Interviewer: The target is the inhibitor I9 domain of subtilisin-like protease CPC735_005570 from Coccidioides posadasii.

Target sequence: SYIVVMRDGLSTDAFNSHTTQISGFRNEDRNVKASLKKTFDLNGLKGYSGTFDEATIRQIANDPAVKYIEHDRI

Starting minibinder: SNLDEYTLTNHDELVDLFADVRELVEELPSPEVKKAYKKLQDAAEEGKGPDGKPKFSPEAVQAAKELRKLLPKVEDEEVADNIRFLIIVVEAAS

Predicted complex (target, then binder):
């Protein structure tokens, strides 16, 4: 799974557009779920956690609204 | 799972998530992980901003960093994911 942290100052509308796009881009391949699990919007900091296939996480990483991604590693 | 539907926008929701994850942490075998988790929980829950939003102290951030070092000891992958989520929220929102 991954945790995605959005850029500082991202509007709620832009954040919602991003998460809607990602949810709509979970591939038709049901083996990999683009599944948002938790979201946060604290002190203007926005982000989410979820499970994403490699193609989706690359799209997330290329989105200029994203500040950084943490991969769940041991 | 009830842990898959959290949306964190205020201090009360953060407290609820810490409490729900705590129930899973208490089932873990490592006393070190349990103690470090409680330390983070206590520190993170204590800080509250003037608008009801969390305000994370340097103590909470330090506790988050220390718990992160113990994550390899957490064998349950789902529990580890939830702990990491809380760590990142504390570190990033501080």
């Amino acid at each position: 799974s991954y945790i995605v942290v959005m850029r500082d100052g991202l509007s709620t509308d832009a954040f919602n557009s991003h998460t809607t796009q990602i949810s709509g881009f979970r591939n038709e391949d049901r083996n990999v779920k683009a599944s948002l699990k938790k979201t946060f919007d604290l002190n203007g900091l926005k982000g989410y956690s979820g499970t994403f296939d490699e193609a989706t996480i690359r799209q997330i990483a290329n989105d200029p609204a994203v500040k950084y991604i943490e991969h769940d590693r041991i | 799972s009830n842990l898959d539907e959290y949306t964190l926008t205020n201090h009360d929701e953060l407290v609820d998530l810490f409490a729900d994850v705590r129930e899973l942490v208490e089932e873990l075998p490592s006393p070190e992980v349990k103690k470090a988790y409680k330390k983070l929980q206590d520190a993170a829950e204590e800080g509250k901003g003037p608008d009801g939003k969390p305000k994370f102290s340097p103590e909470a951030v330090q506790a988050a960093k220390e718990l992160r070092k113990l994550l390899p000891k957490v064998e349950d992958e789902e529990v580890a994911d939830n702990i990491r989520f809380l760590i990142i929220v504390v570190e990033a929102a501080s």

Designer: All structures and outcomes here are computed predictions, untested by experiment.

Interviewer: The first round puts aspartate in place of the binder's Arg84, which forms salt bridges with target Glu70 and Asp72. Is predicted binding less or more avid?

Designer: Less avid. Both bridges go, and the new carboxylate sits near target Asp72, which probably repels it.

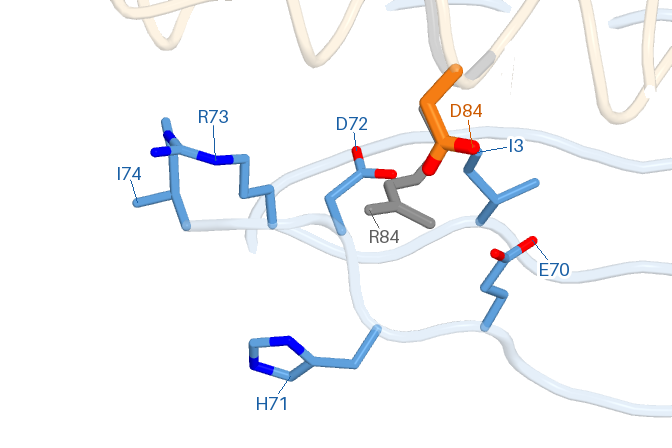
Aspartate in place of Arg84 near target Glu70 and Asp72, with the old side chain gray, the new orange and target residues blue. These views use one predicted model apiece and draw its polar contacts as dashes; the text goes by what most predictions agree on, which may be fewer bonds.

Interviewer: Describe binding with histidine in place of Pro54, a loop residue resting on target Leu42 and hydrogen-bonding to Asn43 through its backbone.

Designer: It is predicted to match the starting design, which remains our template. The backbone bond survives, and the lost Leu42 packing seems dispensable here.

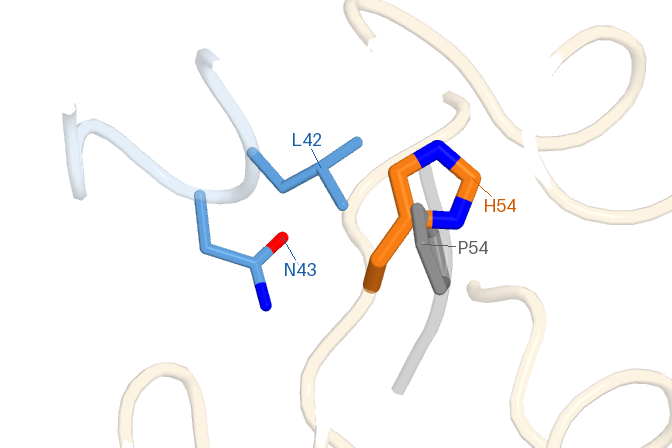
Histidine in place of Pro54, beside target Leu42 and Asn43.

Interviewer: Does glutamine in place of Lys53, which only grazes target Asp41 and Asn43, cost us anything?

Designer: No, it gains predicted binding and becomes the template. Its amide hydrogen-bonds to the target's Asn43 backbone, plausibly anchoring the binder's loop.

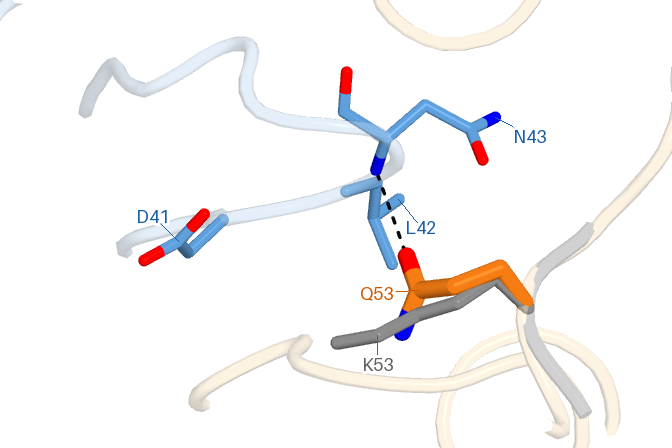
Glutamine in place of Lys53, with target Asp41, Leu42 and Asn43.

Interviewer: The binder's Leu8 pairs its strand backbone with target Thr39 and Asp41 and packs against Phe40 and Leu42. Rank phenylalanine in its place against the template.

Designer: The template is predicted to bind more strongly. The ring trades target Leu42 for Lys38, and binder Thr7 and Ala93 lose hydrogen bonds, possibly reflecting a disturbed fit.

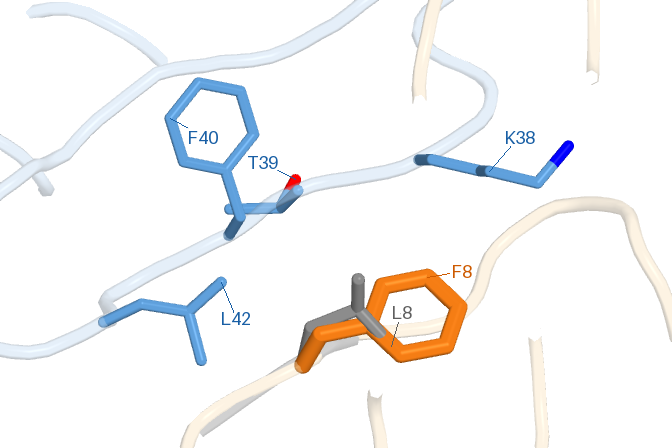
Phenylalanine in place of Leu8, with target Lys38, Phe40 and Leu42.

Interviewer: Take leucine in place of Arg84 and methionine in place of Phe85, on the fourth helix. Arginine contacts target Ile3, Glu70 and Asp72; phenylalanine contacts Ile3, Lys38, Phe40 and Ser49. Less or more avid?

Designer: More avid, by prediction, so both enter the template. Leucine lies against target Ile3 and Asp72, methionine keeps all the ring's partners except Ser49, and binder Ala92 and Ala93 settle onto target Leu45. The helix may seat better, though neither mutation can take sole credit.

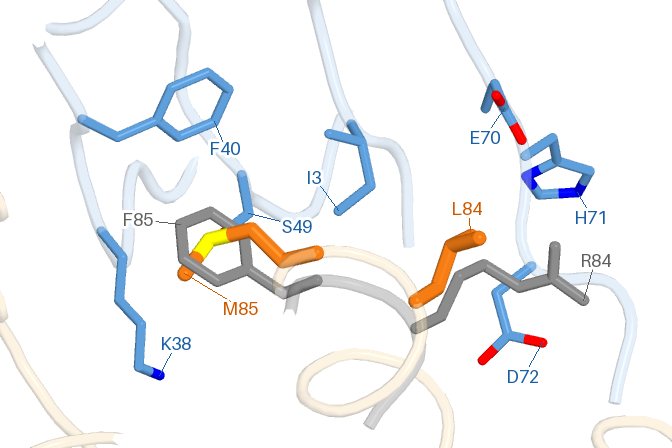
Leucine in place of Arg84 and methionine in place of Phe85, with target Ile3, Phe40 and Asp72.

Interviewer: Describe glutamine in place of Thr7, which skims target Thr39, plus histidine in place of Pro54, against target Leu42 and Asn43.

Designer: Modelled binding is far weaker. Gln7 still skims Thr39, but the Leu42 packing goes, as does binder Gln53's hydrogen bond. Histidine alone is neutral in the starting design, so the glutamine, the combination or the changed template could be responsible.

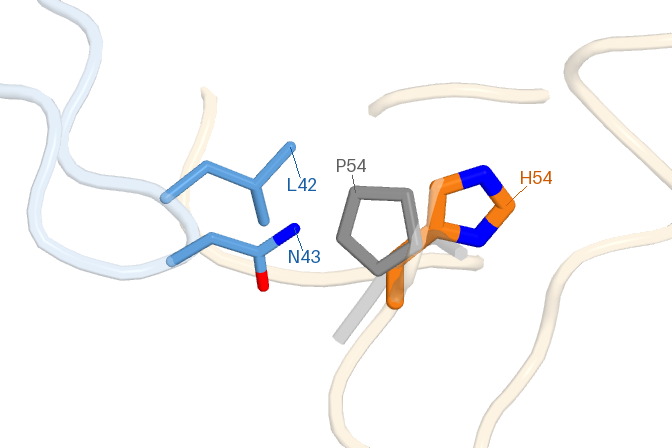
Histidine in place of Pro54, with target Leu42 and Asn43.

Interviewer: Is there a cost to leucine in place of Met85, which touches target Ile3, Lys38 and Phe40?

Designer: No cost; predicted binding holds, and methionine stays. Leucine loses Ile3 but covers Lys38 and Phe40, which apparently suffices.

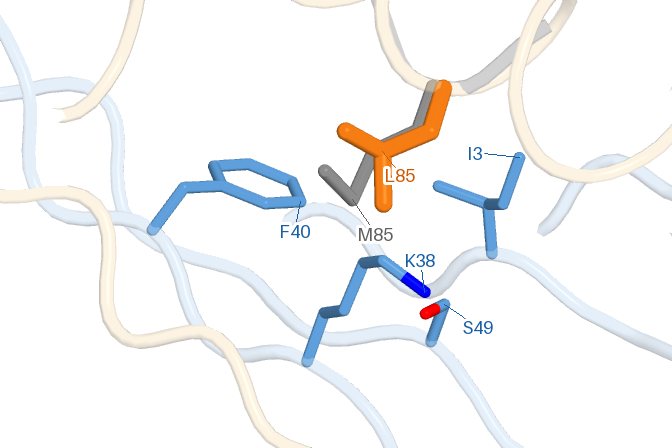
Leucine in place of Met85, with target Ile3, Lys38 and Phe40.

Interviewer: Which ranks higher, the template or tyrosine in place of Leu8, the strand residue on target Phe40 and Leu42?

Designer: Neither; they look equivalent in the predictions, so leucine stays. Tyrosine keeps the backbone pairing and exchanges both packing partners for target Lys38. The contacts don't clearly explain why it fares better than phenylalanine.

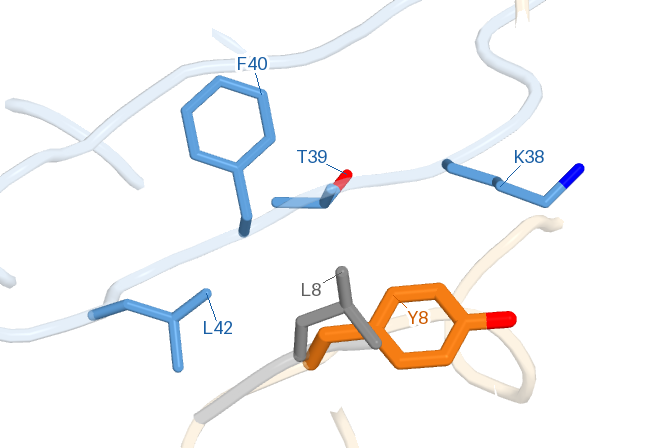
Tyrosine in place of Leu8, with target Lys38, Phe40 and Leu42.

Interviewer: Now arginine in place of that same Leu8, with glycine in place of Glu5, which brushes target Lys37. Less or more avid?

Designer: Far less avid, as modelled. Neither new residue holds a contact, and binder positions 6 and 8 lose their backbone pairing. A charge beside a hydrophobic patch, glycine's flexibility, or both may unseat the strand.

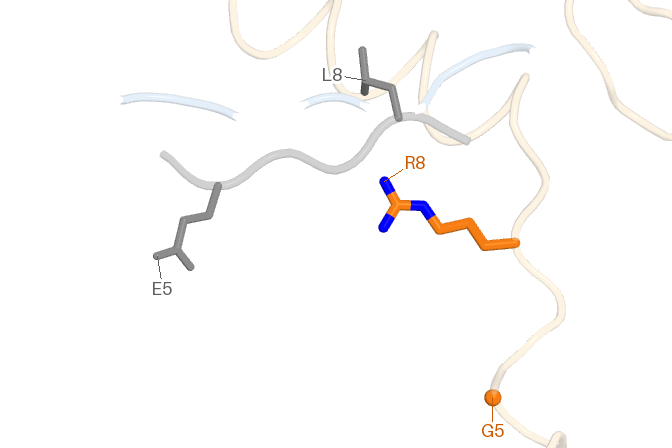
Arginine in place of Leu8 and glycine in place of Glu5, with the old binder overlaid on the new pose and no target residue near enough to draw.

Interviewer: Describe leucine in place of Pro54 with glutamate in place of Asp81. Proline meets target Leu42 and Asn43; aspartate hydrogen-bonds to target Ser1, near the like-charged Asp72.

Designer: Expected binding is weaker. Leucine keeps proline's contacts and glutamate forms a salt bridge with target Lys37, but binder Gln53 loses its hydrogen bond and Ala93 its packing. Those losses may outweigh the bridge.

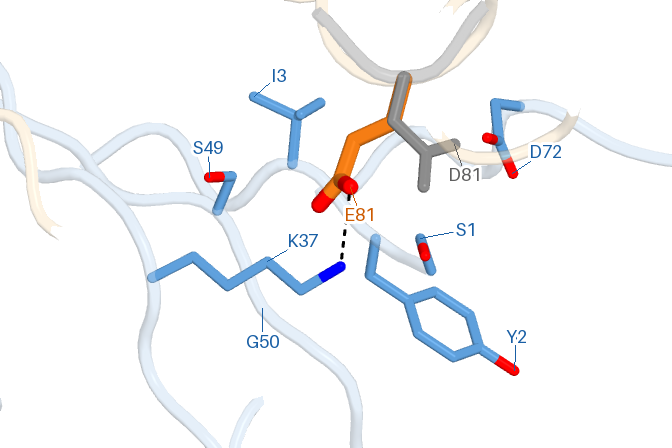
Glutamate in place of Asp81, with target Ser1, Lys37 and Asp72.

Interviewer: The binder's Ala93 touches target Leu45 and makes a backbone hydrogen bond to Asn43. Does leucine in its place cost anything?

Designer: No, computed binding holds, and the template stands. Leucine spreads over target Leu42, Asn43 and Leu45, perhaps offsetting the loss of that bond.

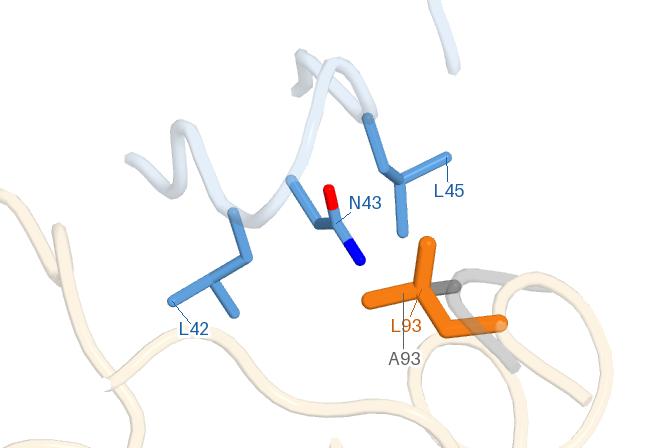
Leucine in place of Ala93, with target Leu42, Asn43 and Leu45.

Interviewer: Rank tyrosine in place of Val74, which scarcely reaches target Ile74, together with isoleucine in place of Leu84, on target Ile3 and Asp72.

Designer: The template is predicted to be far stronger. Tyrosine finds no stable partner and isoleucine keeps leucine's, so the contacts don't explain so large a drop.

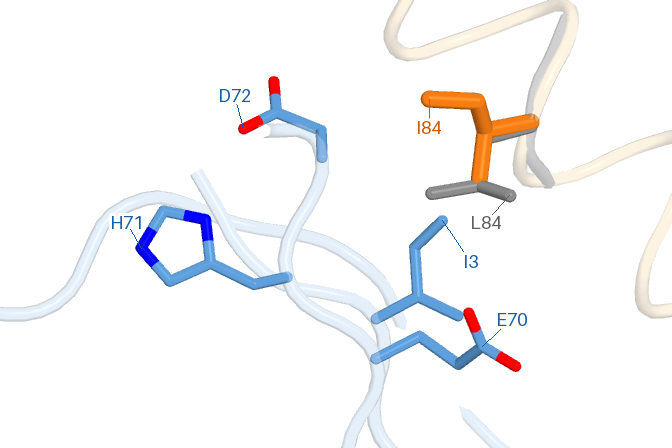
Isoleucine in place of Leu84, with target Ile3 and Asp72.

Interviewer: What about methionine in place of that Val74, plus isoleucine in place of Ala92, which rests on target Leu45? Less or more avid?

Designer: Far less avid in the prediction. Methionine makes no lasting contact, and isoleucine still meets Leu45. Both pairs that replace Val74 fare badly, but neither isolates it.

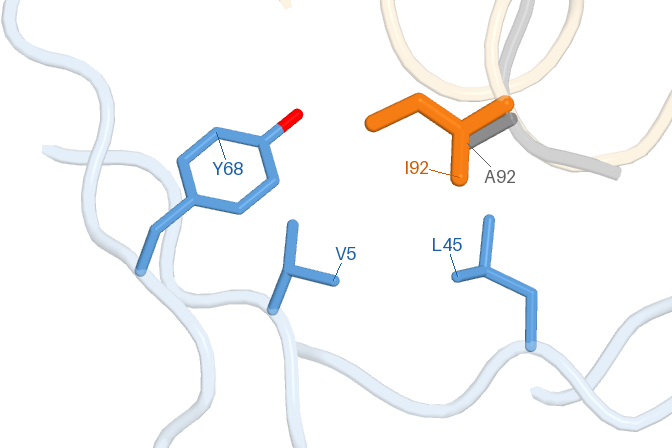
Isoleucine in place of Ala92, with target Val5, Leu45 and Tyr68.

Interviewer: Describe isoleucine in place of Asn10, at the fringe of target Leu42, with serine in place of Asp81, the partner of target Ser1.

Designer: Predicted binding is much weaker. The binder shifts, serine touches target Asp72 instead of Ser1, and binder Tyr6 loses its packing and strand pairing. Either mutation could drive the shift.

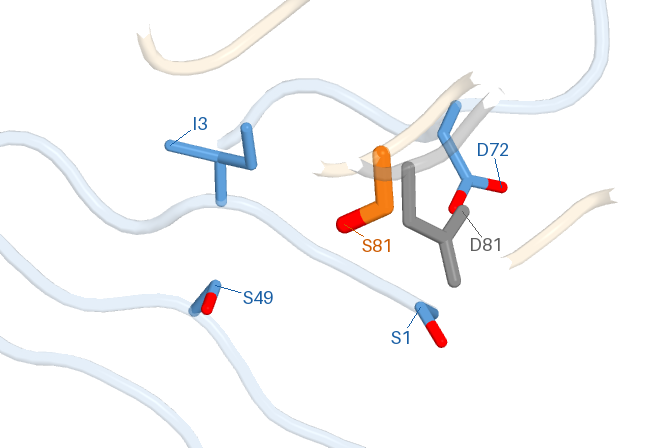
Serine in place of Asp81, with target Ser1 and Asp72.

Interviewer: Do we lose anything with tryptophan in place of Ala93, which contacts target Asn43 and Leu45?

Designer: Yes, predicted binding falls. Tryptophan lies against Asn43 alone, without the backbone bond. Unlike leucine, it seems too bulky to stay on Leu45.

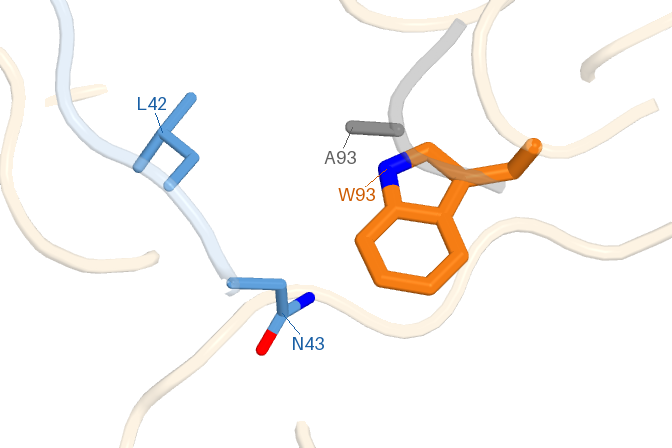
Tryptophan in place of Ala93 near target Leu42 and Asn43, with the old binder overlaid on the new pose.

Interviewer: Rank threonine in place of Tyr6, which leans on target Lys38 and pairs backbones with Thr39.

Designer: It looks equivalent to the template in predicted binding and isn't kept. Both contacts persist, suggesting the ring is unnecessary.

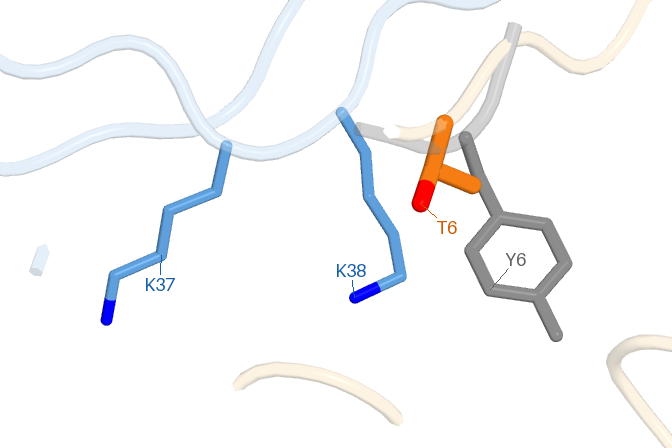
Threonine in place of Tyr6, with target Lys37 and Lys38.

Interviewer: This round has histidine in place of that Tyr6 and asparagine in place of Asp81, which bonds to target Ser1 beside Asp72. Less or more avid?

Designer: More avid, as predicted, making this the template. Histidine keeps tyrosine's contacts, while asparagine hydrogen-bonds to target Asp72 and the Tyr2 backbone. Swapping a repelling charge for a hydrogen-bond donor is a plausible reason, though neither mutation appears alone.

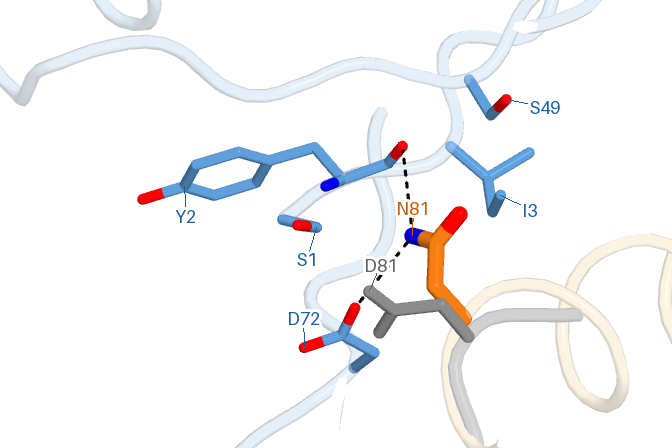
Asparagine in place of Asp81, with target Ser1, Tyr2 and Asp72.

Interviewer: Which design is best overall?

Designer: The one carrying His6, Gln53, Asn81, Leu84 and Met85. It is predicted to bind far better than the start, with a confidently modelled interface.

Its sequence: SNLDEHTLTNHDELVDLFADVRELVEELPSPEVKKAYKKLQDAAEEGKGPDGQPKFSPEAVQAAKELRKLLPKVEDEEVANNILMLIIVVEAAS

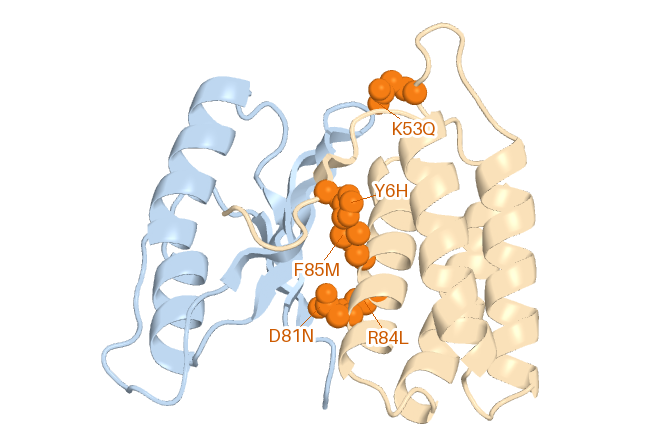
The final complex, with the target pale blue, the binder pale orange and the changed side chains as orange spheres.

Interviewer: What does this target want from a binder?

Designer: The predictions favor a strand whose positions 6 and 8 pair with target Thr39 and Asp41. Position 6 accepts varied side chains, while 8 takes leucine or tyrosine. In the binder's loop, they favor glutamine at 53, bonding to target Asn43.

They also favor a hydrophobic helix face across target Ile3, Phe40 and Leu45: leucine at 84, methionine or leucine at 85, then Ile88, Val89, Ala92, and alanine or leucine at 93. Near the target's acidic residues, the best design offers Asp72 a neutral amide at 81 and Glu70 a salt bridge from Arg68.

They disfavor aspartate at 84, phenylalanine at 8, tryptophan at 93 and changes that unpair the strand. Replacing the binder's Val74 also looks risky, though that evidence comes only from paired mutations.